The target is a GT8 family glycosyl transferase from Methanobrevibacter.

Target sequence: MFNVVLASNNEYSSFLCITLISLLENNKNDFNDINVFILSDGITNKNINKIKDVVNEYECSLHFIKTKNIEDLNFHIASLDRDNIISFTTYSRLFISSLLPKDIDKILYLDCDSLIVDSLKQLWDEDISDYYCAGVLDCCNTTIQEMLGYSKEDKYVNAGVLLINLKKWRENNVEEKFIEFIKDNQNRFYQHDQGVINVIFKDKIKIISPKYNLQRYFQYMPYFVSRKFCCIEHEYYSKEIMDDARKNPIFLHFCAADVFRPWKNPDHPYAELYQYYAKLSNSESAIVYSTKFNNKLKLFQLLSKNKFGNFILYLTPYFLVKKVVNKSAVKELELEFEKAKQHEL

Starting minibinder sequence: SDLQVDAYPEILAAYIEYLGKDSKDIADAARIIEALAEALREALGEDDEDFSFEKLSLDIEDGKVKYRFRINGVEVEISGEFDEDGNLVVEIEF

This is the structural model for those sequences.
Amino acid sequence: MFNVVLASNNEYSSFLCITLISLLENNKNDFNDINVFILSDGITNKNINKIKDVVNEYECSLHFIKTKNIEDLNFHIASLDRDNIISFTTYSRLFISSLLPKDIDKILYLDCDSLIVDSLKQLWDEDISDYYCAGVLDCCNTTIQEMLGYSKEDKYVNAGVLLINLKKWRENNVEEKFIEFIKDNQNRFYQHDQGVINVIFKDKIKIISPKYNLQRYFQYMPYFVSRKFCCIEHEYYSKEIMDDARKNPIFLHFCAADVFRPWKNPDHPYAELYQYYAKLSNSESAIVYSTKFNNKLKLFQLLSKNKFGNFILYLTPYFLVKKVVNKSAVKELELEFEKAKQHEL
Amino acid sequence: SDLQVDAYPEILAAYIEYLGKDSKDIADAARIIEALAEALREALGEDDEDFSFEKLSLDIEDGKVKYRFRINGVEVEISGEFDEDGNLVVEIEF
């Protein structure tokens, strides 16, 4: 039984449809039974019916779970949601053990800003009996990881794809540990729910191939350039492993800046593929290309898609890239900390 | 975020400063800036049928160089000058 969990509010339901149809198209022949659980943060009946229409051509079970019930059980999280942007939808994956049926022991969590472009069968069959979950390393700047308290030997995973050992979560009262950590740190958020997962499960996350969560620059540029621009000095995937992921991706994660989002950037390397699944799911209205990319982003686009541009980027000494990138990254993290402080009661 | 693609011009500016770290006058700095712009023109134009590049100006005035060009419709200005310590300072603007 393949159990998939996605989370969405109403505004993101069209993106959910695009992700969901890409999942079903590429996995319909590898699984006898597919269960899809939607953690719903205020999805309207109209959009629920649209999601049902998307899955109607597939042999899968669709389940909607209202995340409003979590707020009734844990009202402290609602007090941390300053603008309702980092709201319950963002944190809903922390509460999967109480939200899902008790007889479900394993799930695959997927962010809905994505495309699944190949079979998840091998990921689903991964042995995680000794782990709380499996995930892909975040391409986070090493300076930011160190500011968050991680050493260069520590593993920091991106929460956009998580194979979750839900049996182990329940047996070890993991949800209570999440709640206690959030309460103890309510004025400081360490990259939201992703930070909570990485603190609580430190050393108990199985690291999997980056093809199951291909991120940011690694969709655009070769390994050494992408690693340089992410400013990764900590232990990370080898060139061999990442080259395979770039050639044979399974999950494309369109996180972060608008330039990395194929529904905003018509020059995104996966913009055409995203349009294909948007059309297949009758969700083309989700694609609204930005007219406001500044000239700095246009220069990046020009150089990132050209092998000689990539070569110029490759020749730029790392210490110069780090000097510039770290300055911007530290400023952004300090702004996030200031936002967290403003939520003091 | 550490995802700042718009930091790329600052990185390129720092690279030009590094290449010109031993420059002693503004004419040397101007030569380095123009050579980089020519390298970009050649590198980007080789495999791109829709590539365009147009030099707009190269001005040296009051110890400051400004090189302006247009590449695929995007106007770029690279400027350079020496600070009080004699270090080359470069900015790239659009």
């Amino acid at each position: 039984m393949f159990n998939v969990v996605l989370a969405s509010n109403n505004e993101y339901s069209s993106f959910l449809c695009i992700t969901l149809i890409s999942l079903l198209e590429n996995n319909k022949n590898d699984f006898n039974d597919i269960n899809v659980f939607i953690l719903s943060d205020g999805i309207t009946n109209k959009n629920i019916n649209k999601i049902k229409d998307v899955v109607n051509e597939y042999e899968c079970s669709l389940h909607f779970i209202k995340t409003k019930n979590i707020e009734d059980l844990n009202f402290h999280i609602a007090s941390l949601d300053r603008d309702n942007i980092i709201s319950f939808t963002t944190y809903s994956r922390l509460f999967i053990s109480s939200l899902l049926p008790k007889d479900i022991d394993k799930i695959l969590y997927l962010d809905c800003d994505s495309l699944i472009v190949d079979s998840l069968k091998q990921l689903w069959d991964e042995d995680i009996s000794d782990y709380y979950c499996a995930g892909v390393l975040d391409c986070c700047n090493t300076t930011i990881q160190e500011m968050l308290g991680y050493s260069k030997e520590d593993k920091y995973v991106n929460a956009g794809v998580l194979l979750i050992n839900l049996k182990k979560w329940r047996e070890n009262n993991v949800e209570e540990k999440f709640i206690e950590f959030i309460k103890d740190n309510q004025n400081r958020f360490y990259q939201h729910d992703q930070g909570v997962i990485n603190v609580i499960f430190k050393d108990k996350i199985k690291i999997i191939s980056p093809k199951y969560n291909l991120q940011r620059y690694f969709q655009y540029m070769p390994y050494f350039v992408s690693r340089k621009f992410c400013c990764i000095e900590h232990e990370y995937y080898s060139k061999e492993i990442m080259d395979d992921a770039r050639k044979n991706p399974i999950f494309l994660h369109f996180c972060a800046a608008d330039v990395f989002r194929p529904w905003k950037n018509p020059d995104h390397p996966y913009a055409e593929l995203y349009q294909y699944y948007a059309k297949l799911s009758n969700s083309e209205s989700a694609i609204v290309y930005s007219t406001k990319f500044n000239n700095k982003l246009k220069l990046f686009q020009l150089l990132s898609k050209n092998k000689f541009g990539n070569f110029i980027l490759y020749l730029t000494p790392y210490f110069l890239v780090k000097k510039v990138v770290n300055k911007s990254a530290v400023k952004e993290l300090e702004l996030e900390f200031e936002k967290a402080k403003q939520h003091e009661l | 975020s550490d995802l700042q693609v718009d930091a790329y011009p600052e990185i390129l500016a720092a690279y030009i400063e590094y290449l010109g770290k031993d420059s002693k006058d503004i004419a040397d700095a101007a030569r380095i800036i123009e050579a980089l712009a020519e390298a970009l023109r050649e590198a980007l134009g080789e495999d791109d049928e829709d590539f365009s590049f147009e030099k707009l100006s190269l001005d040296i005035e009051d110890g400051k160089v400004k090189y302006r060009f247009r590449i695929n419709g995007v106007e770029v200005e690279i400027s350079g000058e020496f600070d009080e310590d004699g270090n080359l300072v470069v900015e790239i603007e659009f």

All structures and outcomes here are computed from a model of the interface, not measured.

## Ala39Gly/Asp47Glu

In the binder's second helix, Ala39 has no lasting target contact and Asp47 grazes the target's Phe308. Carrying Ala39Gly/Asp47Glu, the binder is predicted to attach more firmly, and this variant becomes the running best.

The binder shifts: Gly39 brushes Phe308, while Glu47 meets target Asn306 and hydrogen-bonds to the Lys307 backbone. Glutamate's longer reach may help, but neither substitution is tested alone.

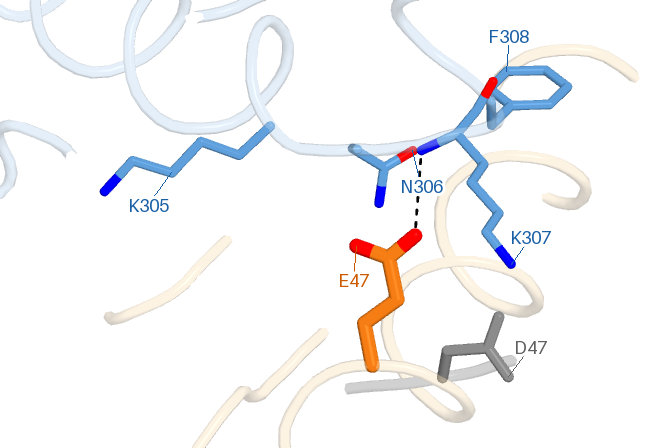
Asp47Glu, with the old side chain gray, the new one orange, and target Asn306, Lys307 and Phe308 blue. Throughout, dashed lines are the polar contacts of just the one model drawn; a bond that most other predictions lack is treated as absent in the text.

## Asp6Asn

Asp6, in the binder's first helix, lightly touches target Asn294, Lys296 and Leu297. With Asp6Asn, the binder is a weaker predicted hit than the running best, which stands.

Asn6 keeps only a faint contact with Lys296. Removing a negative charge beside this lysine probably costs some attraction.

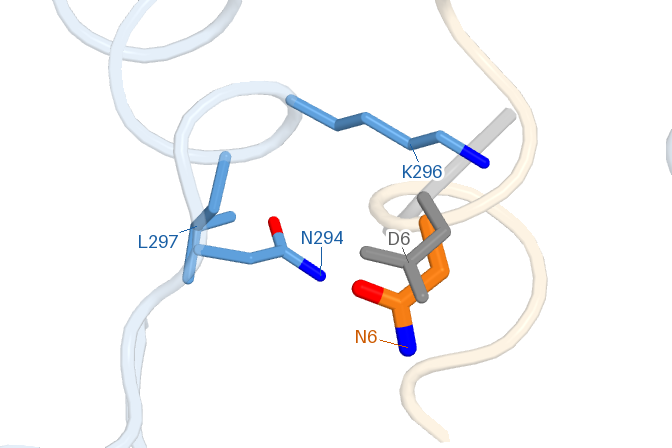
Asp6Asn beside target Asn294, Lys296 and Leu297.

## Ile11Val

The binder's Ile11, also in the first helix, rests against target Phe229, Val321 and Val324. The model says Ile11Val weakens the interface, so it is dropped.

The variant cannot be placed reliably on the target, leaving no contacts to explain the loss.

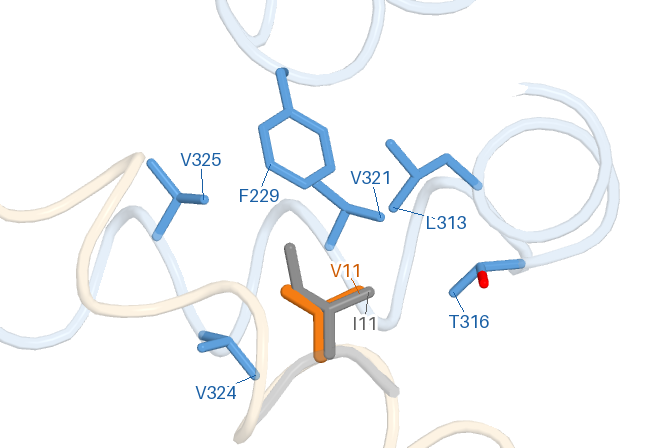
Ile11Val near target Phe229, Val321 and Val324.

## Ala14Met/Ile71Met/Phe94Leu

The binder's Ala14 grazes target Leu320, Ile71 on the second strand meets Leu302, and the terminal Phe94 lies against Asn295, Lys296 and Leu299. Carrying Ala14Met/Ile71Met/Phe94Leu, the binder is expected to attach less firmly, and the running best stays.

Met14 reaches Leu320, Lys323 and Val324, and Met71 retains Leu302. Leu94 gains a backbone hydrogen bond to Asn295 but loses Leu299. That lost hydrophobic contact may matter, though the substitutions cannot be judged separately.

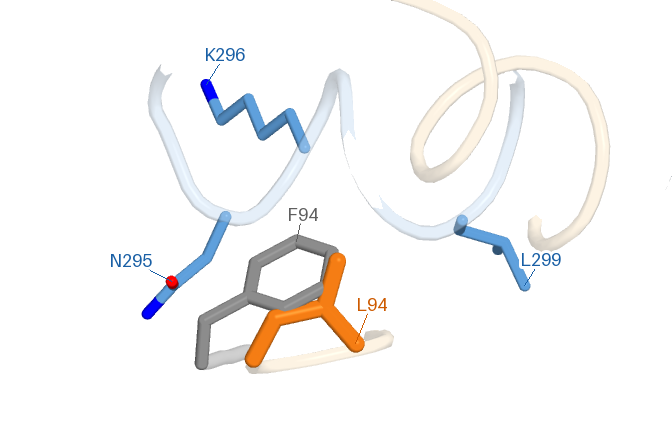
Phe94Leu beside target Asn295, Lys296 and Leu299.

## Glu10Asn

Glu10, in the binder's first helix, leans on target Val324. With Glu10Asn, the binder is a far weaker predicted hit than the running best, and the variant is discarded.

No reliable binding arrangement emerges. Asparagine is shorter, uncharged and less suited to helices, any of which could contribute.

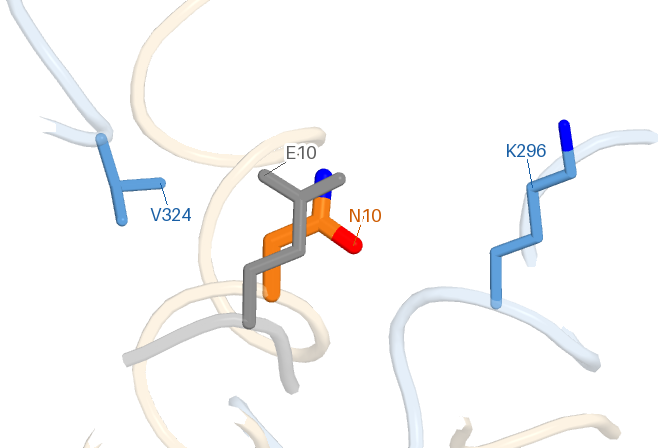
Glu10Asn near target Lys296 and Val324.

## Gln4Asp/Glu10Asn

The binder's Gln4 hydrogen-bonds to target Arg216 and touches Val325, while Glu10 meets Val324. The model says Gln4Asp/Glu10Asn weakens the interface, so neither is kept.

Again the binder's placement is uncertain. Since Glu10Asn is harmful alone, this result says little about Asp4.

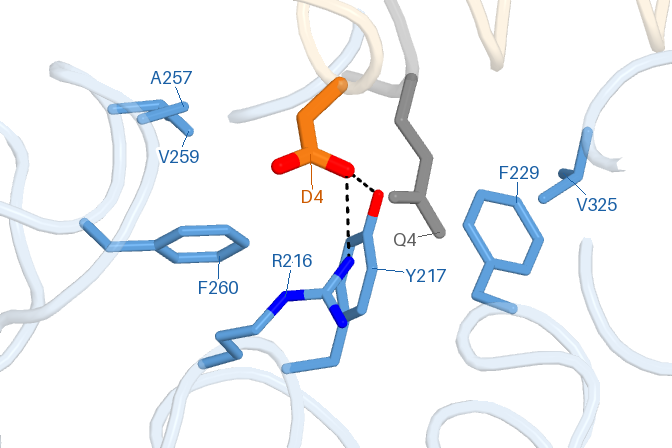
Gln4Asp near target Arg216, Tyr217 and Val325.

## Ser1Asn/Pro9Leu

The backbone of the binder's Ser1 hydrogen-bonds to target Glu332, and Pro9, in the first helix, touches Lys296. Carrying Ser1Asn/Pro9Leu, the binder is predicted to attach less firmly, leaving the running best unchanged.

Asn1 loses the hydrogen bond and only skims Ala257 and Phe293. Leu9 still meets just Lys296, so it apparently adds little to offset that loss.

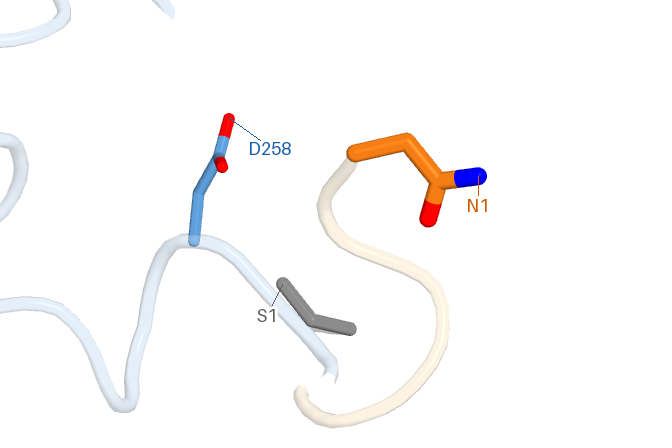
Ser1Asn near target Asp258, with the old binder laid onto the new pose.

## Pro9Phe

The binder's Pro9 contacts only target Lys296. With Pro9Phe, the binder is a stronger predicted hit and becomes the running best.

Phe9 keeps Lys296 and adds Leu299 and Phe300, while the binder's Asp6 forms a salt bridge with Lys296. The ring probably covers hydrophobic surface that neither proline nor leucine reaches. Relieving proline's strain on the helix seems insufficient, since leucine would do that too.

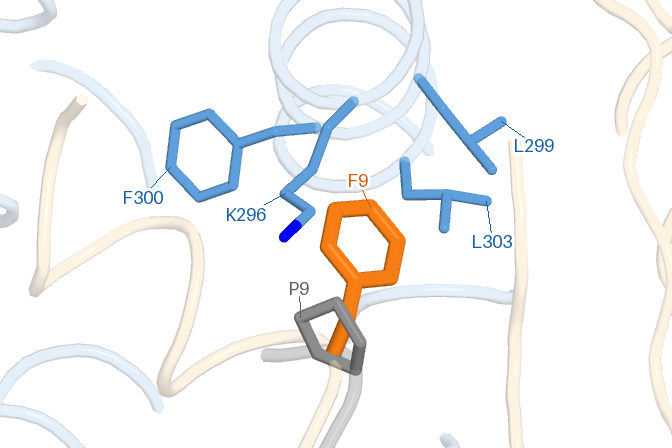
Pro9Phe beside target Lys296, Leu299, Phe300 and Leu303.

## Ala43Ser

Ala43, in the binder's second helix, sits against target Phe308. The model says Ala43Ser strengthens the interface, and it joins the running best.

Ser43 retains Phe308 and hydrogen-bonds to Asn306, while the binder's Leu36 picks up target Ile312. A small hydroxyl group likely suits this spot because it finds a polar partner without crowding the ring.

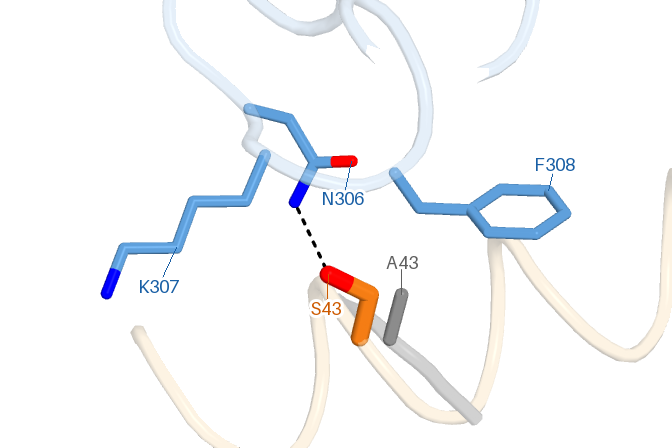
Ala43Ser beside target Asn306, Lys307 and Phe308.

## Ile11Thr

The binder's Ile11 still meets target Phe229, Val321 and Val324. Carrying Ile11Thr, the binder is expected to attach about as firmly, and the running best keeps isoleucine.

Thr11 holds Phe229 and Val321 but gives up Val324, and the binder's Gln4 gains a hydrogen bond to target Tyr217. Threonine is close to valine in size, so size alone cannot explain their different outcomes, although the background has also changed.

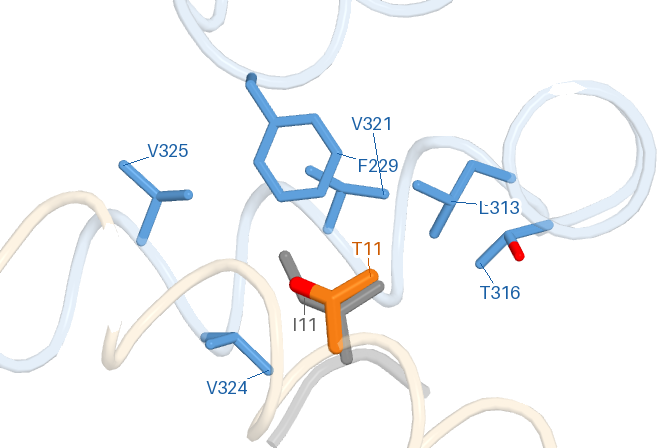
Ile11Thr near target Phe229, Val321 and Val324.

## Ile11Thr/Leu12Phe/Phe51Asn

The binder's Ile11 touches target Phe229, Val321 and Val324, Leu12 touches Leu313, and Phe51, in a loop, has no lasting target contact. With Ile11Thr/Leu12Phe/Phe51Asn, the binder is a stronger predicted hit, and all three are carried forward.

Thr11 now meets Phe229 and Leu313, Phe12 spreads across Gly309, Ile312 and Leu313, and Asn51 grazes Leu302. The binder's Tyr8 also gains target Met221 and a hydrogen bond to the Leu303 backbone. Because Ile11Thr alone is neutral, the broader hydrophobic coverage of Phe12 is a plausible cause, but it is not isolated.

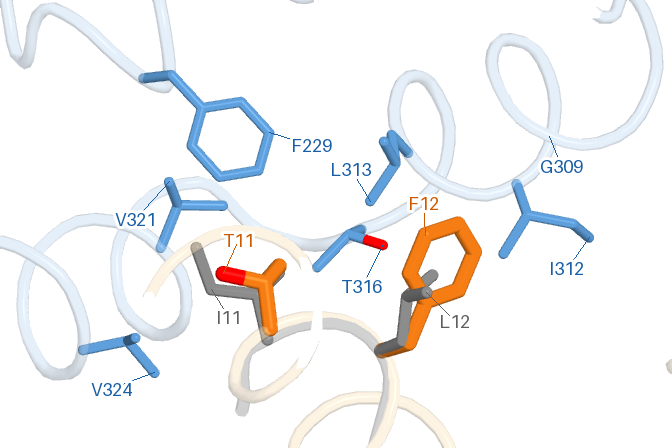
Ile11Thr/Leu12Phe near target Phe229, Gly309, Ile312 and Leu313.

## Leu3Gln/Tyr8Val

The binder's Leu3 touches target Ser328. Tyr8 nestles among target Met221, Phe229, Phe300, Leu303, Ser304 and Leu313, hydrogen-bonding to the backbones of Leu303 and Ser304. The model says Leu3Gln/Tyr8Val weakens the interface, so the running best stands.

Gln3 hydrogen-bonds to Ser328 and Glu332, but Val8 keeps only Phe229, Phe300 and Leu313. Losing tyrosine's bulk and hydroxyl group probably outweighs the new bonds.

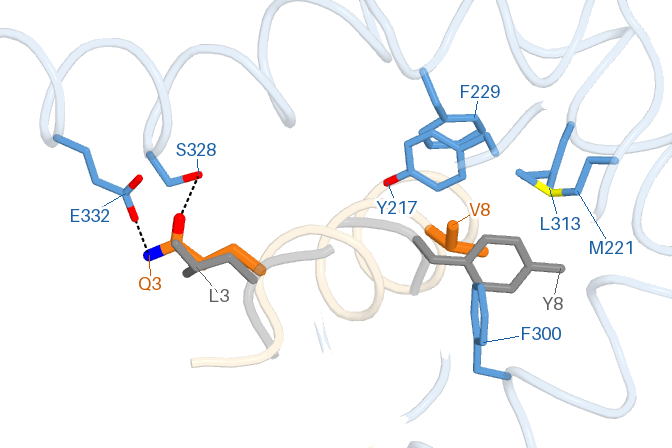
Leu3Gln/Tyr8Val near target Met221, Phe229, Phe300, Leu313, Ser328 and Glu332.

## Ala7Leu/Tyr15Arg/Glu47Asp

The binder's Ala7 skims target Phe229, Val324 and Val325, and Tyr15 lies on Ile312, Leu315, Thr316 and Pro317. Glu47 hydrogen-bonds to Asn306 and the Lys307 backbone. Carrying Ala7Leu/Tyr15Arg/Glu47Asp, the binder is predicted to attach far less firmly, and the variant is dropped.

The model finds no dependable placement. Crowding at position 7, a charge on a largely nonpolar patch at 15, or shorter reach at 47 could each contribute.

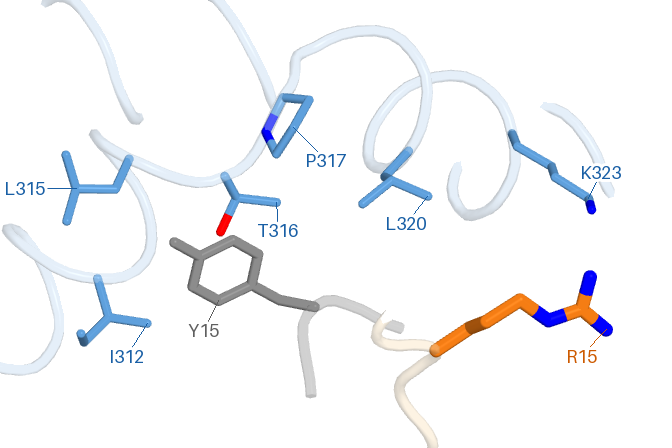
Tyr15Arg near target Ile312, Leu315, Thr316 and Pro317, with the variant laid onto the earlier design's pose.

## Phe9Leu/Gly39Tyr

The binder's Phe9 covers target Lys296, Leu299, Phe300 and Leu303, while Gly39 grazes Phe308. With Phe9Leu/Gly39Tyr, the binder is a weaker predicted hit than the running best, which stays.

Tyr39 settles against Phe308, but Leu9 again reaches only Lys296. This supports the value of a ring at position 9, though Tyr39 may share responsibility.

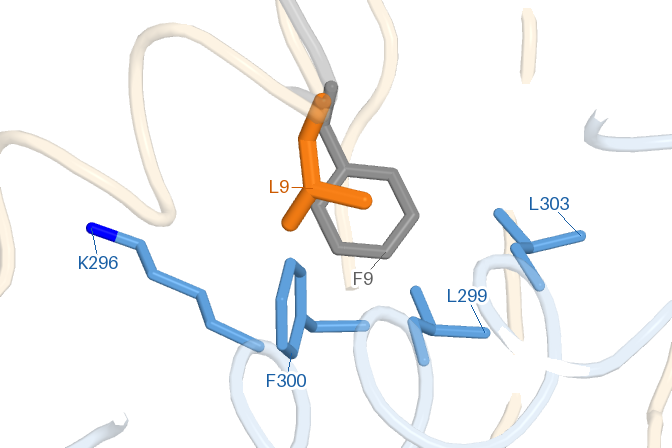
Phe9Leu beside target Lys296, Leu299, Phe300 and Leu303.

## Glu42Lys/Gly45Lys/Ile71Val

Glu42 and Gly45, in the binder's second helix, have no lasting target contact, and Ile71 touches target Leu299. The model says Glu42Lys/Gly45Lys/Ile71Val leaves the interface about as strong, and the running best is retained.

Neither lysine engages the target, and Val71 brushes Leu299 and Leu302. These positions appear peripheral.

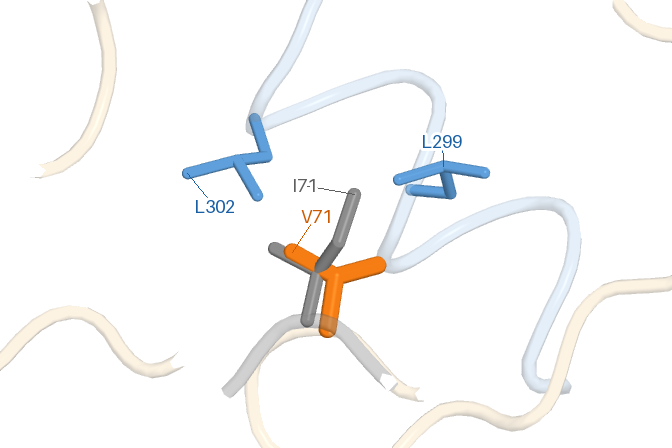
Ile71Val near target Leu299 and Leu302.

## What the target favors

The overall best design carries Pro9Phe/Ile11Thr/Leu12Phe/Ala39Gly/Ala43Ser/Asp47Glu/Phe51Asn. It is predicted to bind far better than the starting design, with a confidently modelled interface.

Final sequence: SDLQVDAYFETFAAYIEYLGKDSKDIADAARIIEALAEGLRESLGEEDEDNSFEKLSLDIEDGKVKYRFRINGVEVEISGEFDEDGNLVVEIEF

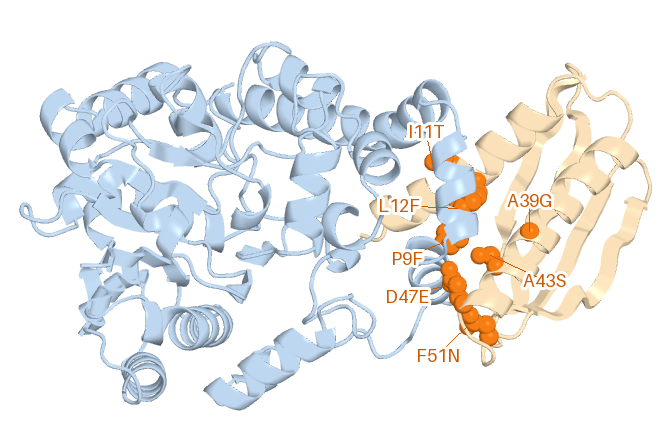
The final complex, with the target pale blue, the binder pale orange, and side chains that differ from the start as orange spheres.

The predictions favor aromatic side chains along the binder's first helix, facing a largely hydrophobic target surface. Tyr8 combines burial with backbone hydrogen bonds, Phe9 covers target Leu299, Phe300 and Leu303, and Phe12 and Tyr15 lie around target Ile312. Of these, only Phe9 is tested alone.

Polar partners flank this core. The model favors a negative charge at binder position 6, beside target Lys296, and a small hydroxyl side chain at 43, beside Asn306. Gln4 and Glu47 supply further hydrogen bonds, while position 11 accepts isoleucine or threonine.

The predictions argue against asparagine at binder positions 6 or 10 and valine at 11. Less certainly, because other substitutions accompany them, they disfavor smaller aliphatic residues in place of Tyr8, Phe9 or Phe94, and arginine in place of Tyr15.